# Side-chain replacements in a nanobody against a Sphaerobacter acetyltransferase

A tryptophan, the second of an adjacent pair in a helix, marks the site on the target, a GCN5-related N-acetyltransferase from Sphaerobacter. In the starting model it meets a tyrosine from the CDR3 loop of the binder, a 122-residue nanobody. All structures and binding effects here are computed, and experiments might show something different.

Target sequence: MSSTDTGIAVAHEVIERHSFALLEATRIYHTVWPDPNTRYVDVVAMLNRHAGYPGFAGLLARESTGRAVAMAYGHTTCPGQWWHDRVEPELPPESAGWLDDCFVLVELAVLPEYRRRGIARGLLERLLRSRTEARAALSTQEDNEPALALYAALGWRPIAGPMRFAPAGTPFVILGRELQGSW

Starting binder sequence: QVQLQESGGGLVQAGGSLRLSCAASGTLFSLGSYGWYRQAPGKERELVASISARRRTSYADSVKGRFTISRDNAKNTVYLQMNSLKPEDTAVYYCAVSYSRSPYDPLNKDYWGQGTQVTVSS

Predicted structure:
Amino acid sequence: MSSTDTGIAVAHEVIERHSFALLEATRIYHTVWPDPNTRYVDVVAMLNRHAGYPGFAGLLARESTGRAVAMAYGHTTCPGQWWHDRVEPELPPESAGWLDDCFVLVELAVLPEYRRRGIARGLLERLLRSRTEARAALSTQEDNEPALALYAALGWRPIAGPMRFAPAGTPFVILGRELQGSW
Amino acid sequence: QVQLQESGGGLVQAGGSLRLSCAASGTLFSLGSYGWYRQAPGKERELVASISARRRTSYADSVKGRFTISRDNAKNTVYLQMNSLKPEDTAVYYCAVSYSRSPYDPLNKDYWGQGTQVTVSS
């Protein structure tokens, strides 16, 4: 664990369904994850759909001039959600029930020029601190070594996978972390 | 819009070699994850080899040591080098790409080529 965090000062802003903050989060997502056939409006619709799920929590990070530079969000994962229903059958016996009472971190994105300044860690810390679920989960690509290293350092461990969400896609590992209340 | 065109298939004797090419048109080639799939008559399509945007490779057990997947981002092309071919490798071979980077919604879709026939005679 680093003894220093030289990150820039950012202000956190709550992301709400159908808000301007959600549109800024969409811009960040679309910048970080470009896809030649995915329209901006499709990403807006996706984020609004996720913002309607139970337990949704999202944060936008703005640097001192007011520019939105990072975003993170998640929600309580429940049966009937696409991700939940794809992952639950893939849990090995030792992870059975992990998705019961579980917060899924759906997206954590930082614009490239603002990375490695503690912004992602700060967003994640604030999101998880507010959660009352017993556990958290996320998916990340199995070859995303920087993300895997970050999550391992923050106490996340493999709970399932690798698994493919799309036939041609890179496999994802499913990571989990037990959450502790603010006791 | 992404389009994929396979080439390099054909008829070859057992023990021979073929090199398949998958030319991608459109933008963002370097961000895509690519796979070669095959489908023999009466069977389901199966993954043969994959290569991620970060160049991590994976192979079906049936082809390990005989097939090599590679990518050339300057030419927007993915290759499958197939050595020591066997009659059971006979199939239509398809190239596919995915840009799926957020698995929490079925927003992204895979894109497929039209396929190229590989026939291995005994």

Numbering runs sequentially along each chain and follows no antibody scheme. Each variant is made from the parent sequence, meaning the best design up to that point, and is compared with it.

## Ser100 to Asp

The replacement is Ser100 to Asp, in CDR3, and predicted binding improves. The serine's only contact is a hydrogen bond from its backbone to target Gln141. Aspartate keeps that bond, settles against target Gly169 and Thr170, and hydrogen-bonds to the backbone and side chain of Thr170.

A short carboxylate is well suited to accepting bonds from a loop's amide and hydroxyl groups. That probably outweighs the loss of the bond between binder Arg54 and target Gln141. Asp100 is carried forward.

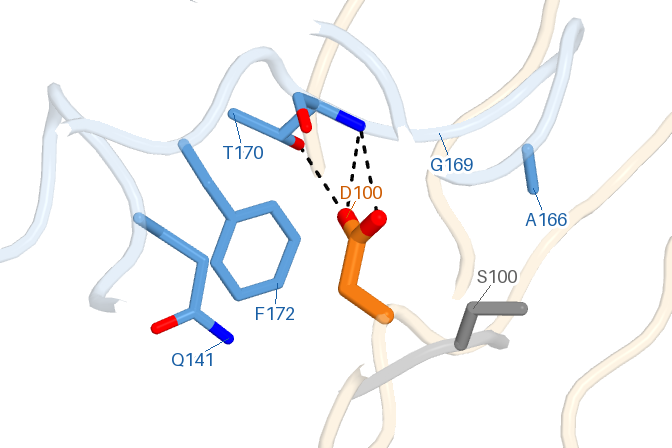
Ser100 to Asp, with the old side chain in gray, the new one in orange and target residues, including Gln141, Gly169 and Thr170, in blue. Each close-up shows one of several predicted models, with close polar atoms joined by dashes; the discussion ignores those that don't recur across predictions.

## Ser98 to Ile and Pro106 to Ser

With Ser98 to Ile and Pro106 to Ser both present in CDR3, the binder's hold is predicted to loosen greatly. In the parent sequence, Ser98 lies against target Ala168 and Pro106 against target Trp82. The variant cannot be placed reliably on the target, so its contacts are unknown, and this pair alone cannot show which replacement is responsible. Neither is kept.

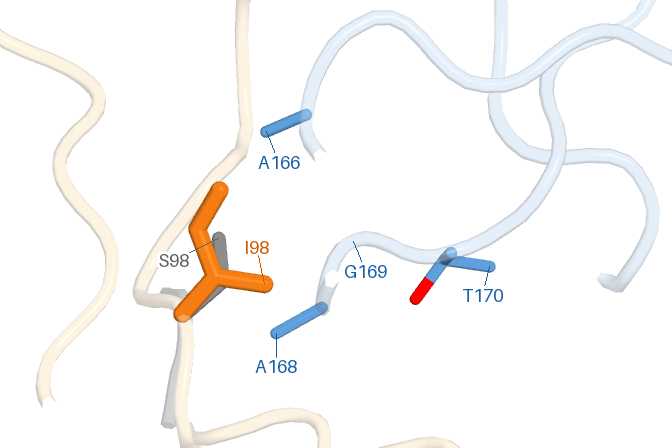
Ser98 to Ile beside target Ala166, Ala168, Gly169 and Thr170.

## Asp105 to Glu and Asp110 to Thr

The variant with Asp105 to Glu and Asp110 to Thr, both in CDR3, behaves in the model as an improved binder. Glu105 preserves the salt bridge to target Arg49, the hydrogen bond to His50 and the contact with Met46, though it no longer packs against His50. Asp110 touches target Ala166 and Ala168 and bonds to the Ala168 backbone, whereas Thr110 rests on Pro167.

Nearby, binder Ser98 gains a bond to the target's Ala168 backbone, while binder Asp100 loses its bond to Gln141. A small neutral residue may suit this alanine- and proline-rich loop better than a charge, but the two effects cannot be separated. Both replacements join the parent sequence.

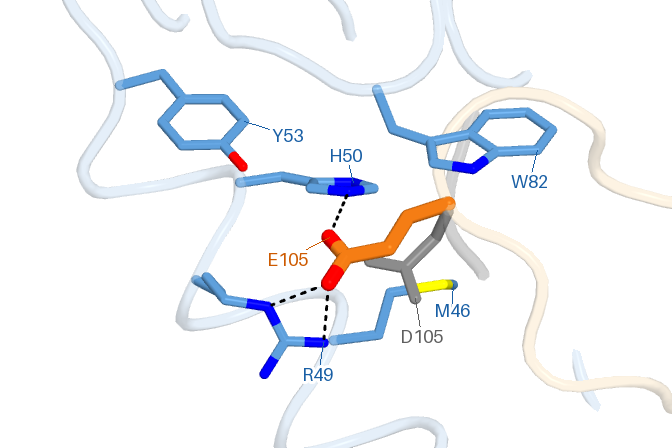
Asp105 to Glu among target Met46, Arg49, His50 and Trp82.

## Ser98 to Lys

The Ser98 to Lys variant is predicted to bind the target worse. Lysine stretches along target Ala166, Ala168 and Gly169 but gives up the serine's hydrogen bond to the Ala168 backbone. Binder Tyr37 also switches its bond from the backbone of target Pro167 to that of Ala168. A long, charged side chain seems to unsettle the close fit around this loop. Ser98 stays.

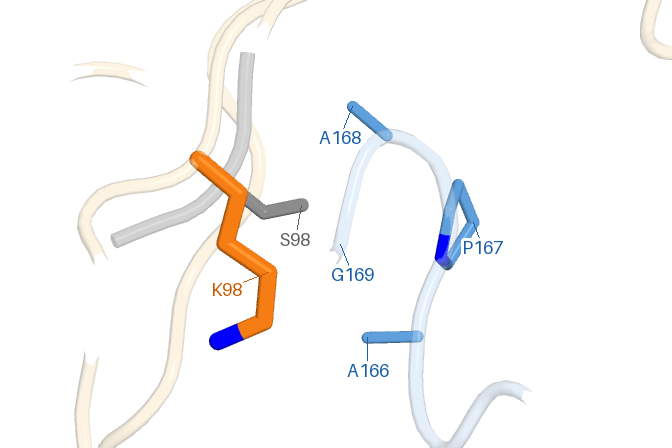
Ser98 to Lys along the target loop from Ala166 to Gly169.

## Tyr111 to Leu

Modeling suggests that with Tyr111 to Leu, at the end of CDR3, the binder retains about the same affinity. Tyrosine both touches and hydrogen-bonds to target Asn37, which leucine only grazes. Binder Ser98 also loses its bond to target Ala168. Neither bond appears to contribute much, and the parent sequence keeps Tyr111.

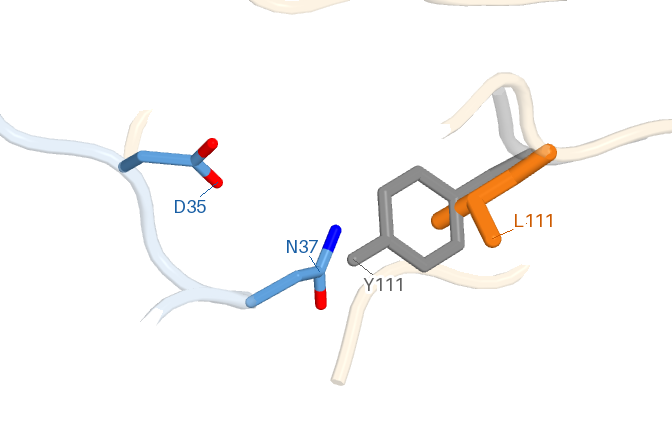
Tyr111 to Leu near target Asp35 and Asn37.

## Ser102 to Tyr

Ser102 to Tyr, in CDR3, leaves predicted binding essentially unchanged. The serine's hydrogen bond to target Glu107 gives way to ring contacts with Tyr29, Thr38 and Met46, and binder Arg101 adds contacts with target Trp33 and Asp35. There is room for a ring, but the extra packing may only repay the lost polar bond. Ser102 remains.

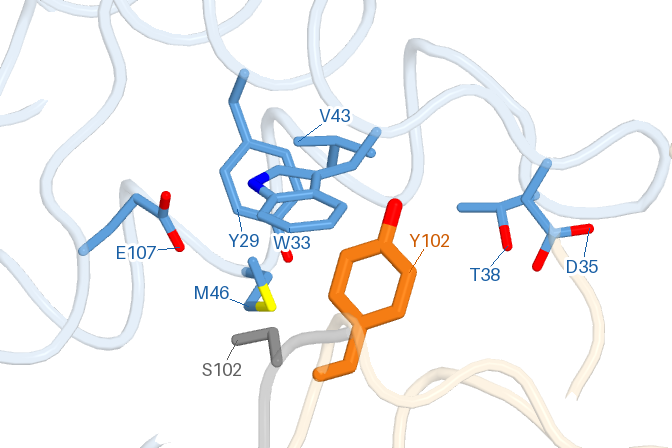
Ser102 to Tyr among target Tyr29, Thr38, Met46 and Glu107.

## Arg54 to Tyr and Asn108 to Lys

Here the replacements are Arg54 to Tyr in CDR2 and Asn108 to Lys in CDR3, and predicted binding worsens sharply. Arg54 forms a salt bridge with target Asp143 and lies against Asn144, while Asn108 has no lasting contact. The model finds no dependable arrangement for the variant. Losing the charge pair is a plausible cause, although the new lysine may also interfere. Both are dropped.

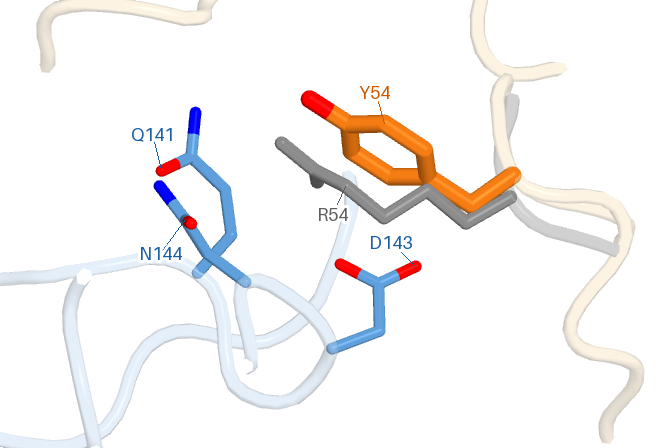
Arg54 to Tyr beside target Gln141, Asp143 and Asn144.

## Thr110 to Arg

Once Thr110 to Arg is present, the binder's hold is expected to loosen greatly. Arginine touches target Pro167 just as threonine does. However, binder Trp112 loses its contact with that proline and binder Ser98 its bond to Ala168, while binder Asp100 regains its bond to Gln141.

These shifts hardly explain so large a drop. A long cation may simply be hard to accommodate beside this nonpolar loop. Thr110 stays.

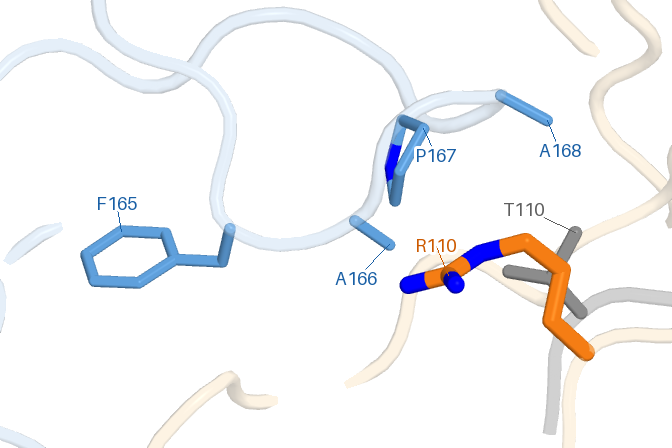
Thr110 to Arg beside target Phe165, Ala166, Pro167 and Ala168.

## Ser52 to Thr and Asn108 to Val

The variant combining Ser52 to Thr in CDR2 with Asn108 to Val in CDR3 behaves as an improved binder in the prediction. Thr52 keeps the serine's hydrogen bond to target Asp143 and adds packing against Asp143 and Thr170. Val108 reaches target Ala166, where asparagine has no steady partner.

Each adds a little nonpolar contact, which may offset the bonds lost from binder Ser33 to target Thr170 and from binder Ser98 to target Ala168. Neither can be credited alone, and both are carried forward.

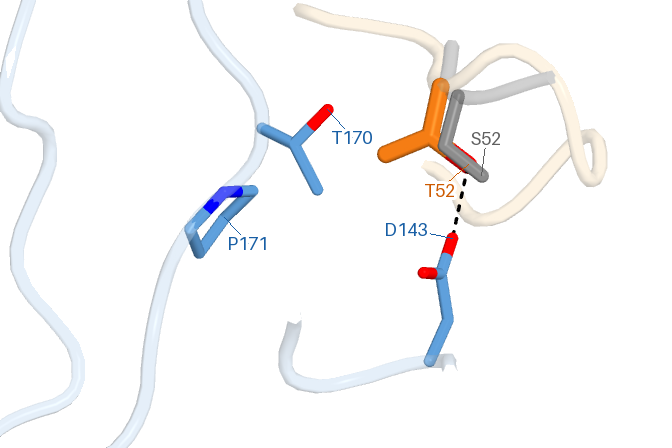
Ser52 to Thr near target Asp143, Thr170 and Pro171.

## Thr52 to His and Arg54 to Leu

The variant with Thr52 to His and Arg54 to Leu is predicted to bind far worse. Both parent residues engage target Asp143, threonine by a hydrogen bond and arginine by a salt bridge, and Arg54 also bonds to target Gln141. No trustworthy complex emerges for the variant. Leucine cannot pair with a carboxylate and histidine may be too bulky, so either could be responsible. The parent sequence stands.

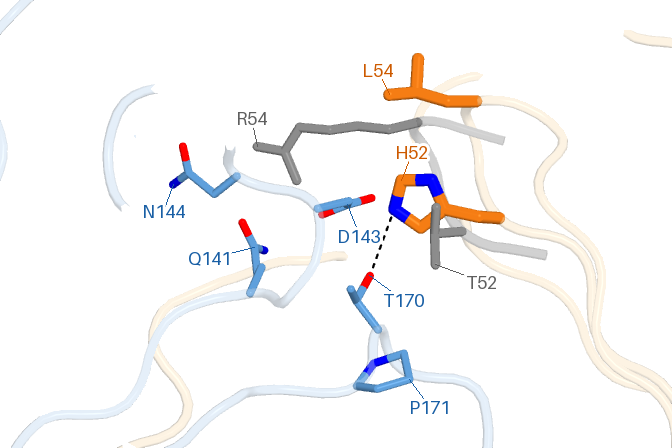
Thr52 to His and Arg54 to Leu with target Gln141, Asp143, Asn144 and Thr170.

## Tyr34 to Thr and Thr52 to Ser

Modeling suggests that with Tyr34 to Thr in CDR1 and Thr52 to Ser in CDR2, the binder loses affinity. Ser52 still bonds to target Asp143 but lacks threonine's packing against Asp143 and Thr170. Position 34 only brushes target Ala168 with either side chain.

The result fits a useful role for the Thr52 methyl group, although removing Tyr34 could also alter the binder's own loop structure. Neither replacement is kept.

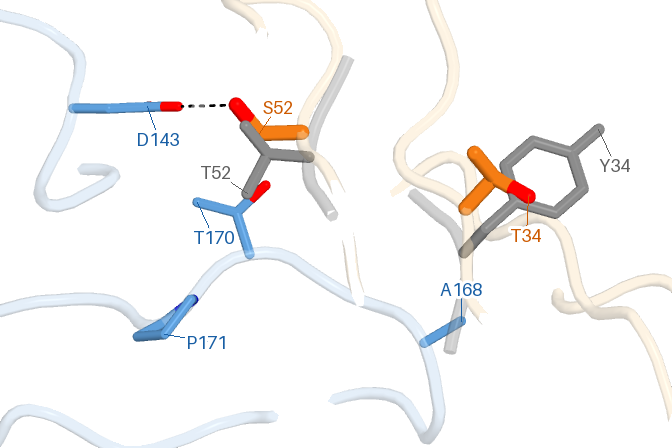
Thr52 to Ser and Tyr34 to Thr with target Asp143, Ala168 and Thr170.

## Pro106 to Gly

Pro106 to Gly strengthens predicted binding. Proline rests on target Trp82, and glycine makes no steady contact, so the gain seems to come through its neighbors. Binder Glu105 now lies against Trp82 and bonds through its backbone to target Arg49, while binder Tyr104 gains packing with target His50 and loses it with Val104.

Removing the proline ring probably frees CDR3 to settle against the target's helices, at the cost of some contact with target Asp35 and Pro36. Gly106 enters the parent sequence.

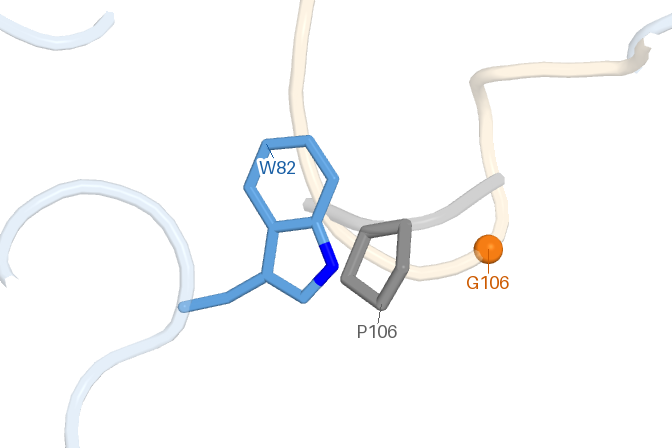
Pro106 to Gly beside target Trp82.

## Gly35 to His

The replacement is Gly35 to His, in CDR1, and computed binding worsens greatly. Glycine scarcely reaches target Ala168, whereas histidine presses against it and bonds to its backbone. Other binder residues gain contacts too, but binder Ser33 loses its bonds to the backbone of target Ala168 and Thr170 and its contact with Gly169. The ring probably fills space that the target loop needs in order to reach Ser33. Gly35 stays.

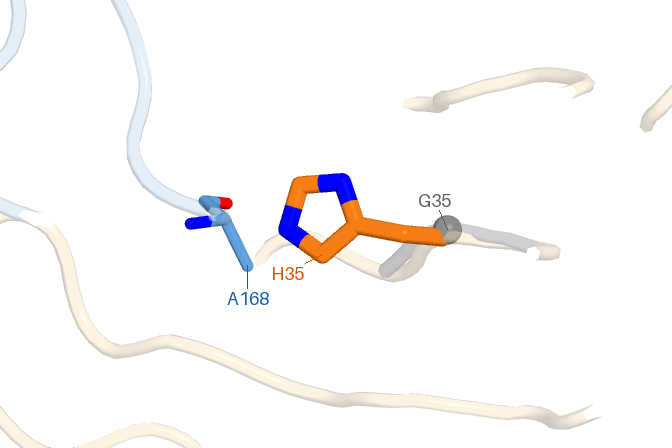
Gly35 to His beside target Ala168, with the old binder laid onto the new pose.

## Ser50 to Phe and Asp100 to Tyr

With Ser50 to Phe in CDR2 and Asp100 to Tyr in CDR3, the binder's hold is predicted to become much looser. Phe50 trades a hydrogen bond to target Arg164 for packing against Arg164 and the stretch from Ala168 to Thr170. Tyr100 gives up the aspartate's bonds to target Thr170 and lies against Phe165, Gly169 and Phe172.

Binder Ser33 again loses the same loop contacts. Aromatic bulk seems a poor substitute for short polar links here, though each ring's share is unknown. Both are dropped.

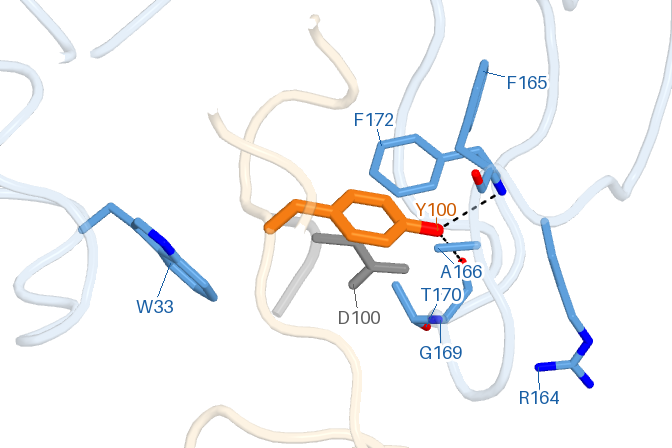
Asp100 to Tyr among target Phe165, Gly169, Thr170 and Phe172.

## Ser98 to Ile

The Ser98 to Ile variant behaves in the model as a severely compromised binder. In this parent sequence, serine bonds to the backbone of target Pro167. Isoleucine instead lies against Ala168 and Gly169, and binder Ser33 loses its bonds to the loop backbone, though it gains one to the Thr170 side chain.

Ser98 has lost a hydrogen bond in other variants without a predicted penalty, so crowding better explains both isoleucine and lysine. Isoleucine may also account for the earlier result with Pro106 to Ser. Ser98 stays.

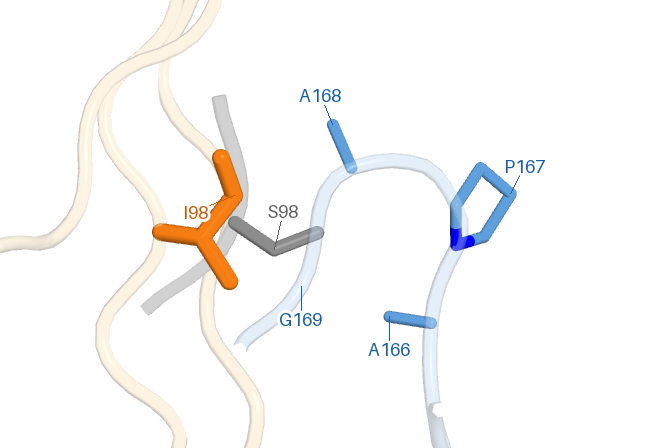
Ser98 to Ile beside target Ala166, Pro167, Ala168 and Gly169.

## The resulting design

The best design overall is the Pro106 to Gly variant, which also carries Ser52 to Thr, Ser100 to Asp, Asp105 to Glu, Asn108 to Val and Asp110 to Thr. It is predicted to bind far better than the starting nanobody, and its interface is modeled with confidence.

Final binder sequence: QVQLQESGGGLVQAGGSLRLSCAASGTLFSLGSYGWYRQAPGKERELVASITARRRTSYADSVKGRFTISRDNAKNTVYLQMNSLKPEDTAVYYCAVSYDRSPYEGLVKTYWGQGTQVTVSS

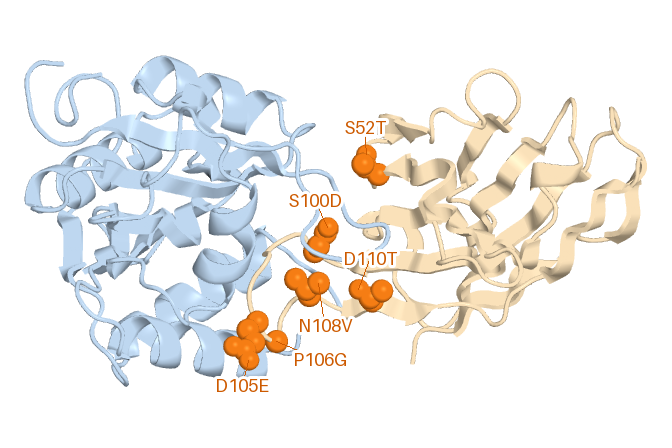
The whole final complex, with the target in pale blue, the binder in pale orange and side chains that differ from the start as orange spheres.

## What this target wants from a binder

Around the target loop from Arg164 to Thr170, the predictions favor small side chains. Binder Ser33, Ser50, Ser98 and Asp100 supply short hydrogen bonds, Gly35 leaves room, and Thr110 joins framework Tyr37 and Trp112 against target Pro167. At target Asp143, they favor a compact hydroxyl at binder position 52 and arginine's positive charge at 54, although these were changed only in pairs.

In the rest of CDR3, Pro103 meets target Phe165 and Phe172, and Tyr104 meets target His50, Trp83 and Val106, but neither was varied. The favored design has an acidic residue at binder position 105, near target Arg49, followed by a flexible glycine. Binder positions 102 and 111 tolerate the alternatives tried.

The predictions argue against bulk at binder positions 35 and 98, arginine at 110, paired aromatics at 50 and 100, and combinations that remove Arg54. Beside the target loop, added contacts are a poor guide, because larger residues can touch more of the target while costing Ser33 its bonds to the loop backbone.